Researcher: The flagellar protein FliT offers a helical surface where greasy side chains lie among charged and polar ones. How can a nanobody cover such a surface when every polar group it buries gives up contact with water?

The target sequence is: MNQFRPEPDAHPVIALYAQIAEQAARLLRSAQQSQWDEFALQEQQFSQLVQSLNNYPEDPQTLTESEILLRTVYLRQIMNDNDQTHQLVKLRTDELERALVLQNNADRLEKGYGE

The starting nanobody is: QVQLVESGGGLVQPGGSLRLSCAASGSVFDNAAMGWYRQAPGKQRELVAHIFSTGRANYADSVKGRFTISRDNAKNTVYLQMNSLKPEDTAVYYCNEYVIVYLFGRWYDLLLNNSWGQGTQVTVSS

This is the structural model for those sequences.
């Protein structure tokens, strides 16, 4: 009598790609909503997930064809979300730099006025 | 799935040269970079150089000017020419493919292969 064994879950490294893709989507949503405090926390979590992926213990088990396909889906999601997030971060950075220039100009004009 | 085989290592005197090869078989991911990494005893594996499919290359500061990465797309092979070798270049050299994500002014390398090959030993000693 064969013991029923459900098909195992995806290779554990695929779960890491899925978690990174989820985190990339969270970063994008926070950037779109200008929730930069949440964004900063999520950035640390993204970095830790990538570190876990790159330090993943070597495993002789190879990915199945379906697992390779899933990885490709997650990678394309990560790349697409990252491209959009990068543009929003760049816009944020440019705004802060412009505001700093305006503050420095206001400080110079205030300092130049006789009191 | 991609299989990567490193070769070309050996024992060489300081100031010598070696050329490493990384032969890739199977399908590579679109827009993946190919890179050479090295690991000395008791140290973490570190990136040495990488090359995009376009031919653009980047190098770690410790090897810039001495090492050259190149790619033969027809043979699906990546090379690392190592000149002016120093004892501190002694390590096992590995190749891998990865996707680069740029975020927060920082590059993140997403490795596409979690099983490293045996690598190729480079020993620089007199």
């Amino acid at each position: 009598m064969n013991q029923f064994r459900p098909e195992p879950d995806a290779h554990p490294v695929i779960a890491l790609y899925a978690q990174i893709a989820e985190q990339a989507a969270r970063l994008l949503r926070s950037a779109q909503q200008s929730q930069w405090d949440e964004f900063a926390l999520q950035e640390q979590q993204f970095s830790q997930l990538v570190q876990s992926l790159n330090n993943y213990p070597e495993d002789p088990q190879t990915l199945t064809e379906s697992e390779i396909l899933l990885r490709t889906v997650y990678l394309r999601q990560i790349m697409n979300d990252n491209d959009q997030t990068h543009q929003l971060v760049k816009l944020r950075t440019d705004e802060l730099e412009r505001a700093l220039v305006l503050q420095n100009n206001a400080d110079r004009l205030e300092k130049g006025y006789g009191e | 799935q991609v299989q990567l085989v490193e070769s070309g290592g050996g024992l060489v005197q300081p100031g010598g040269s070696l050329r490493l090869s990384c032969a890739a078989s199977g399908s590579v991911f679109d827009n993946a970079a190919m890179g050479w990494y090295r690991q000395a005893p008791g140290k973490q594996r570190e990136l040495v150089a990488h090359i995009f499919s376009t031919g653009r290359a980047n190098y770690a500061d410790s090897v810039k000017g001495r090492f050259t990465i190149s790619r033969d797309n027809a043979k699906n092979t990546v090379y690392l020419q190592m000149n002016s070798l120093k004892p501190e270049d002694t390590a096992v050299y590995y190749c891998n493919e990865y996707v680069i994500v740029y975020l927060f002014g920082r590059w993140y390398d997403l490795l596409l292969n979690n099983s490293w090959g045996q690598g190729t030993q480079v020993t620089v000693s007199s």

Modeller: All structures and binding effects here are model predictions, so experiments might show something different. Numbering is sequential along each chain, with no antibody scheme, and mutations always name binder residues. Each step builds on the parent sequence, the best design so far.

Researcher: After V101L/D109E/N114D in CDR3, does the nanobody bind more or less avidly?

Modeller: Far less avidly, the predictions suggest. In the parent sequence, these positions meet target N82, N54 and Y56, respectively. The mutant has no reliable pose, and this step cannot separate the causes.

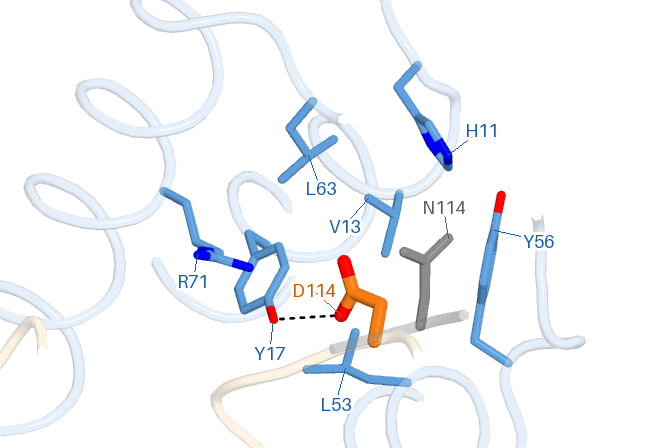
N114D is shown near target V13, Y56 and R71, with the old side chain gray, the new one orange and target residues blue. Here and below, any dashes link polar atoms that lie close in one sampled model; the description keeps to bonds found in a majority of the models.

Researcher: What verdict would you give V101Y/F104L/L112V?

Modeller: Unfavourable; predicted binding drops sharply. Binder F104 originally rests against target F39 and E43, and binder L112 against target R71 and L75. Both shrink while position 101 grows, and no convincing complex emerges.

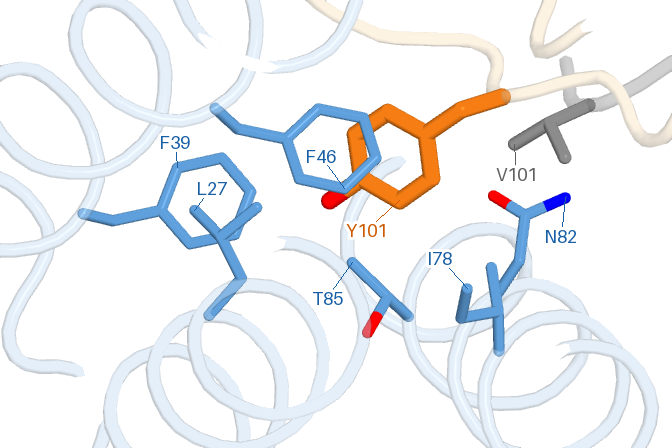
V101Y is shown with target F46, I78 and N82.

Researcher: What's the verdict on V101L alone?

Modeller: Unfavourable, with much weaker predicted binding. Valine sits against target N82, and leucine is enough to leave the pose uncertain. Space there may be tight, which would also fit the result with tyrosine.

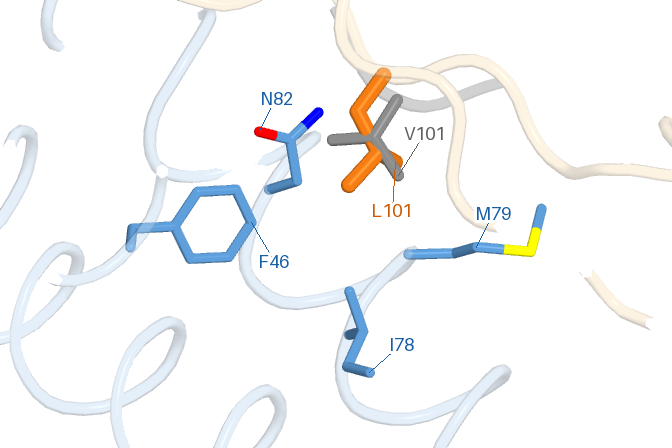
V101L is shown with target F46, I78, M79 and N82.

Researcher: Does V99M/F104W/Y108H make binding more or less avid?

Modeller: Much less avid, by prediction. Binder V99 normally touches target M79, while binder Y108 covers target F46, S47 and V50. Their replacements and the bulkier W104 might disturb the fit, but there is no dependable pose to check.

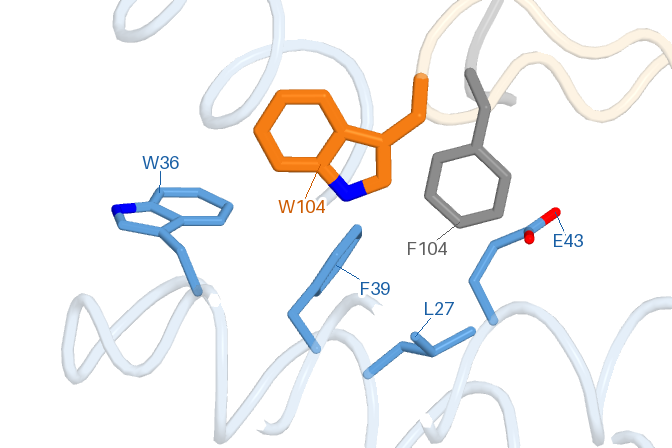
F104W is shown with target L27, W36, F39 and E43.

Researcher: How would you judge V101L/L110V/N113D?

Modeller: Unfavourably; modelled binding falls steeply. Valine shortens binder L110, which nestles among target V50, L53 and I78, while binder N113 only grazes target R71. The pose becomes unclear, though V101L alone could account for that.

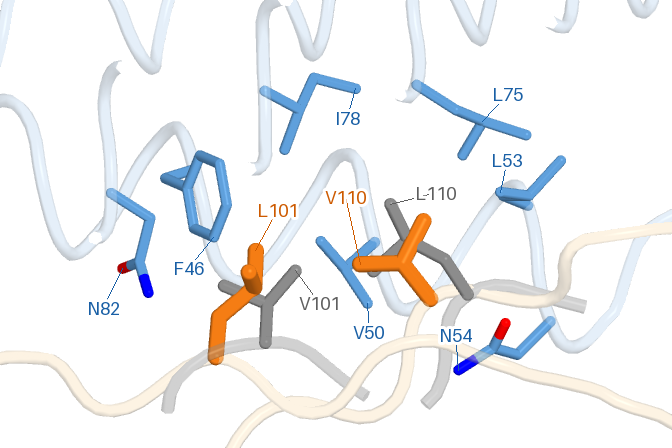
L110V and V101L are shown with target V50, L53, I78 and N82.

Researcher: And the verdict on N31A/F104Y/L110G?

Modeller: Unfavourable, with far weaker binding expected. Binder N31, in CDR1, merely brushes target M79, and tyrosine adds a hydroxyl at 104. Glycine removes the leucine side chain and loosens the backbone, a plausible cause, but the new contacts are unresolved.

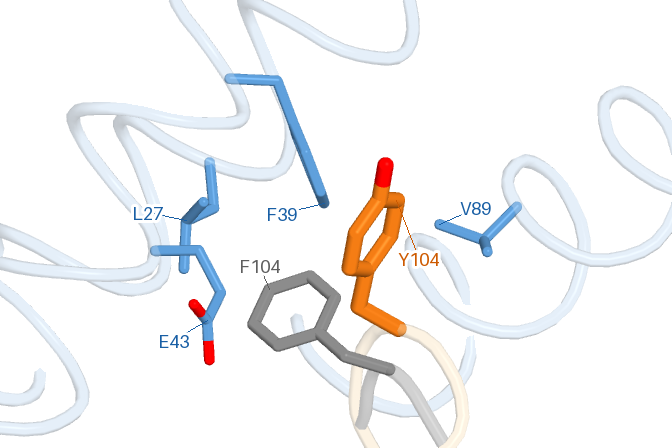
F104Y is shown with target L27, F39, E43 and V89.

Researcher: After Y108W/L112K/S115H, is binding tighter or looser?

Modeller: Far looser, as computed. Lysine brings positive charge to a position beside target R71, and histidine replaces a serine that hydrogen-bonds to the backbone of target D59. Repulsion is possible, but without a credible pose the larger ring at 108 is also suspect.

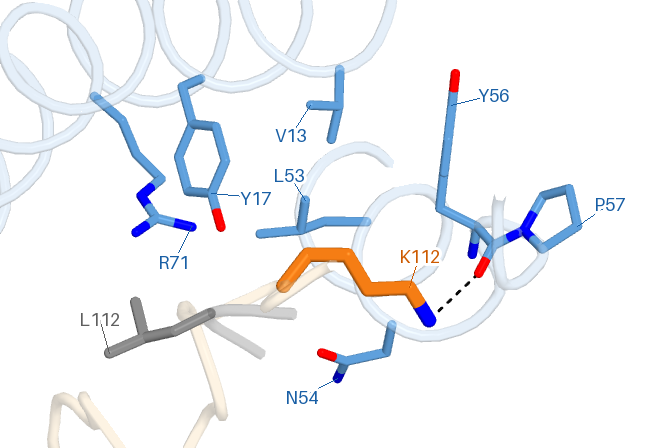
L112K is shown with target Y17, L53 and R71.

Researcher: What verdict would you give Y102P/L110A/S115A?

Modeller: Unfavourable; predicted binding goes far down. Binder Y102 leans on target H86 and bonds through its backbone to target N82. Proline constrains that backbone, while the alanines remove hydrophobic bulk and a hydroxyl. No trustworthy pose shows which matters.

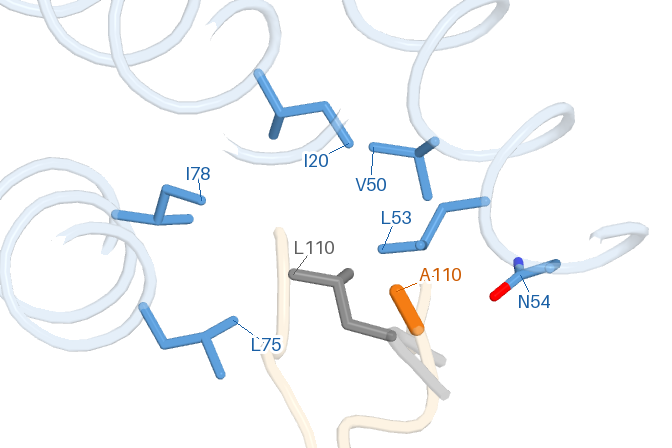
L110A is shown with target V50, L53 and I78.

Researcher: What's the verdict on Y102R/L110V/S115G?

Modeller: Unfavourable, with much poorer modelled binding and no settled placement. The residues facing target H86, L53 and D59 all change. Every shortening of binder L110 so far accompanies a loss, though always alongside other mutations.

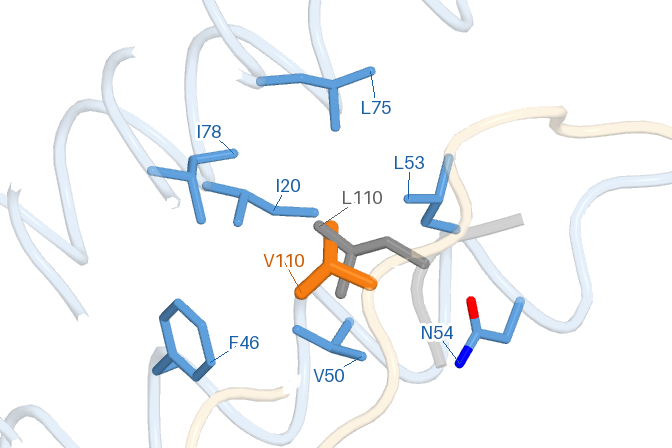
L110V is shown with target I20, V50, L53 and I78.

Researcher: With D30T/N31R/F104K, does it bind more or less avidly?

Modeller: Far less avidly, in the model. The two CDR1 residues originally just skim target R76 and M79. Lysine at 104 could in principle pair with target E43, but no reliable complex supports that. The starting design remains the parent sequence.

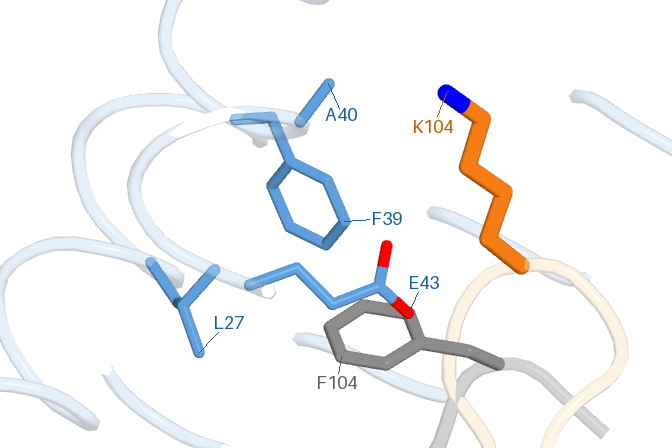
F104K is shown with target L27, F39 and E43.

Researcher: How would you judge Y98L/F104S/D109E?

Modeller: Favourably; predicted binding rises greatly, and this becomes the parent sequence. Binder S104 hydrogen-bonds to target E43, perhaps suiting that carboxylate better than a phenyl ring does. Binder E109 keeps the backbone bond to target N54, and position 98 has no steady contact before or after.

Elsewhere, binder V101, L103 and R106 gain contacts with target M79, F39 and S47, respectively, while binder Y108 leaves target V50 and binder S115 loses its bond to target D59. No single mutation can take the credit.

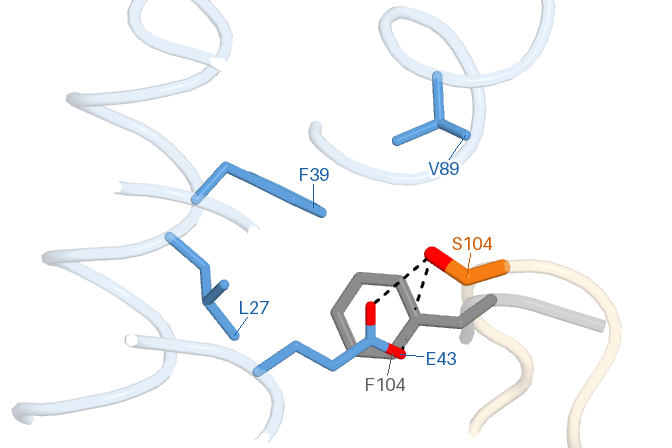
F104S is shown with target L27, F39, E43 and V89.

Researcher: And the verdict on F29S/L103T/L112I?

Modeller: Unfavourable, with far weaker computed binding. Serine gives up CDR1's packing against target T72 and L75, and isoleucine also loses target L75. Threonine bonds to target E43 but leaves target F39 and T85, and the pose shifts. The lost hydrophobic contact probably outweighs the gains.

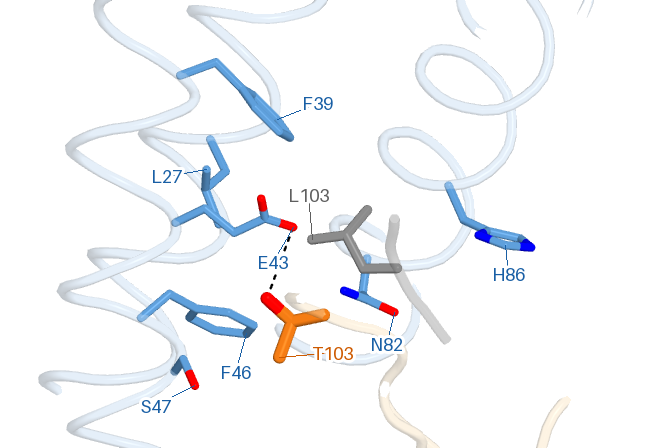
L103T is shown with target F39, E43, F46 and S47.

Researcher: After S115H alone, is binding more or less avid?

Modeller: Apparently neither; predicted binding looks unchanged. Histidine lies against target E58, which serine hardly reaches, but binder N114 loses its packing against target Y56. The effects may cancel, and the parent sequence keeps serine.

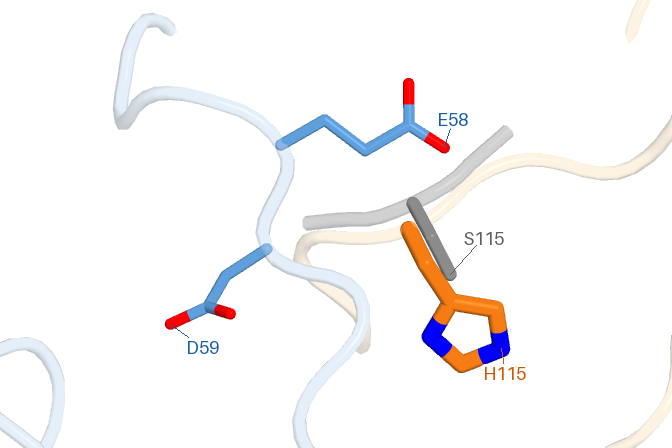
S115H is shown with target E58 and D59.

Researcher: What verdict would you give V101H/N114M/S115H?

Modeller: Unfavourable; expected binding falls sharply. The nanobody repositions, with its residue 101 moving from target F46, M79 and N82 to L53, and its residues 114 and 115 landing by target E43. Since S115H alone is neutral, suspicion falls on the other mutations or the combination.

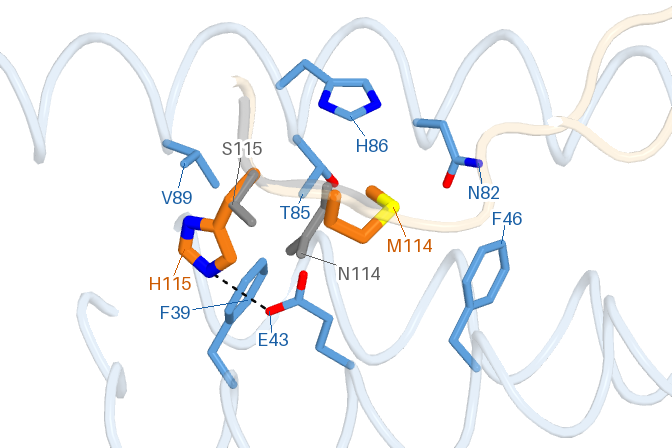
N114M and S115H are shown with target E43, F46, H86 and V89, with the old binder laid onto the new pose.

Researcher: What's the verdict on E109Q?

Modeller: Unfavourable, with weaker predicted binding. The backbone bond to target N54 survives, but binder V101, L103 and R106 lose their recently gained contacts. Glutamine is similar in size, so charge may matter, although the local contact does not explain how.

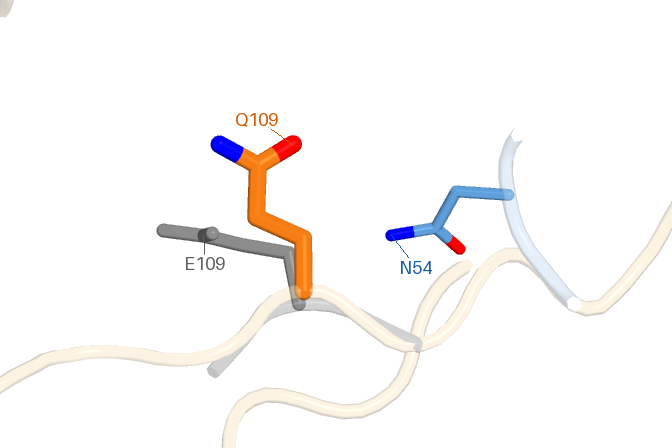
E109Q is shown with target N54.

Researcher: After N114I, does it bind more or less avidly?

Modeller: More avidly, the model suggests, and the mutation joins the parent sequence. Asparagine touches target Y56 and bonds to the backbone of target P57. Isoleucine fits against target H11, V13, Y56 and D59, with a backbone-to-backbone bond to D59, while binder L112 gains a backbone bond to target Y17. A branched hydrophobic side chain seems to fill this corner better.

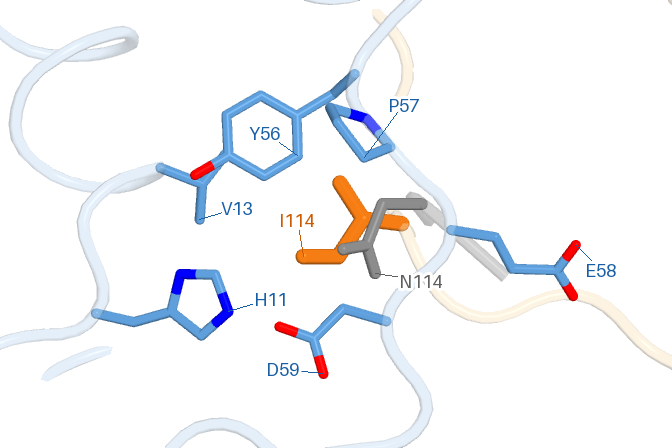
N114I is shown with target H11, V13, Y56 and D59.

Researcher: How would you judge F29E?

Modeller: Unfavourably; predicted binding goes down. Glutamate forms a salt bridge with target R71 and a hydrogen bond with target T72, but surrenders the ring's packing across target T72, L75 and R76. The new bonds probably cannot repay that loss and the cost of dehydrating a charge.

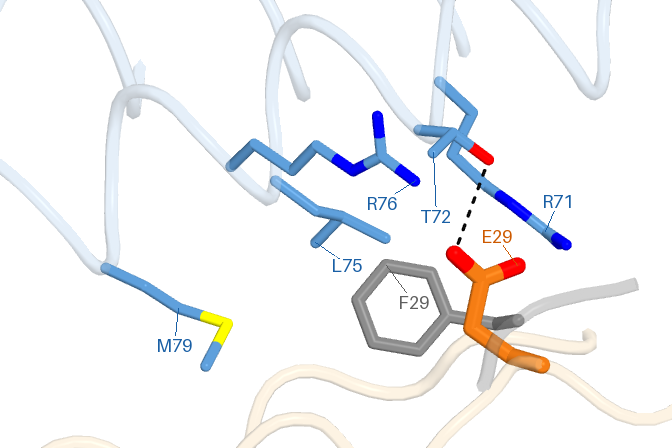
F29E is shown with target R71, T72, L75 and R76.

Researcher: And the verdict on Y102W/S104D/I114D?

Modeller: Unfavourable, with much weaker modelled binding. Binder W102 still touches target H86 but loses the backbone bond to target N82. Binder D104 puts negative charge beside target E43, and binder D114 holds no steady contact. Each could contribute.

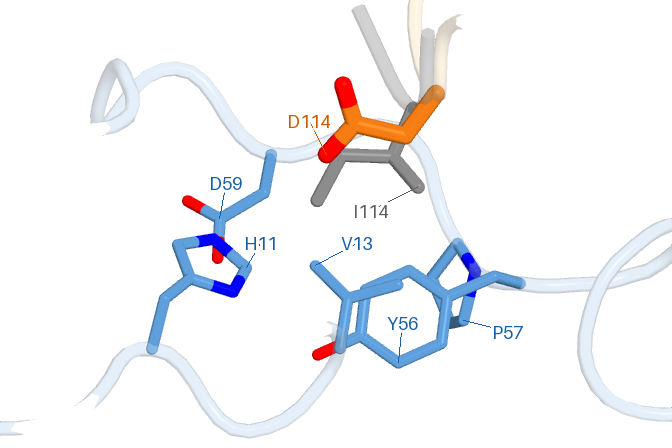
I114D is shown with target H11, V13, Y56 and D59.

Researcher: Which design comes out best overall?

Modeller: The one carrying Y98L/F104S/D109E/N114I, which has a confidently modelled interface and is predicted to bind far better than the start.

Its sequence is: QVQLVESGGGLVQPGGSLRLSCAASGSVFDNAAMGWYRQAPGKQRELVAHIFSTGRANYADSVKGRFTISRDNAKNTVYLQMNSLKPEDTAVYYCNELVIVYLSGRWYELLLNISWGQGTQVTVSS

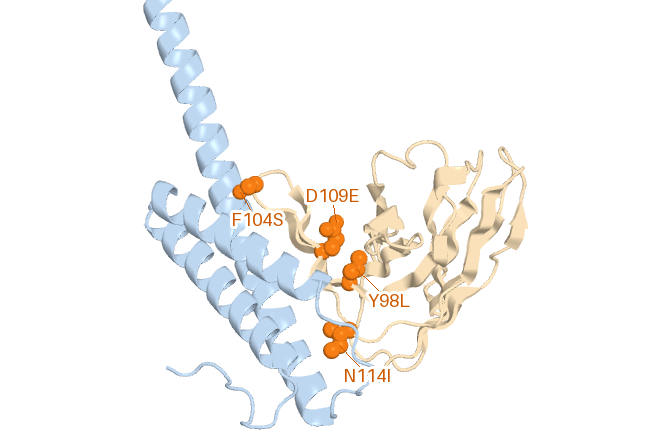
The whole final complex shows the target in pale blue and the binder in pale orange, with side chains that differ from the start as orange spheres.

Researcher: What does this target want from a binder?

Modeller: The predictions favour hydrophobic packing, mostly from CDR3, supported by backbone hydrogen bonds to target Y17, N54, R71 and N82. Single mutations give the clearest preferences in the binder: compact valine at 101, isoleucine at 114 beside target V13 and Y56, phenylalanine at 29 over target L75, and glutamate over glutamine at 109.

Combined mutations suggest, less firmly, keeping the binder's leucines at 103, 110 and 112 and tyrosines at 102 and 108, with a small, neutral hydrogen-bond donor at 104 facing target E43. The predictions argue against enlarging 101, trimming those leucines, placing an acid beside target E43, or trading the ring at 29 for a salt bridge.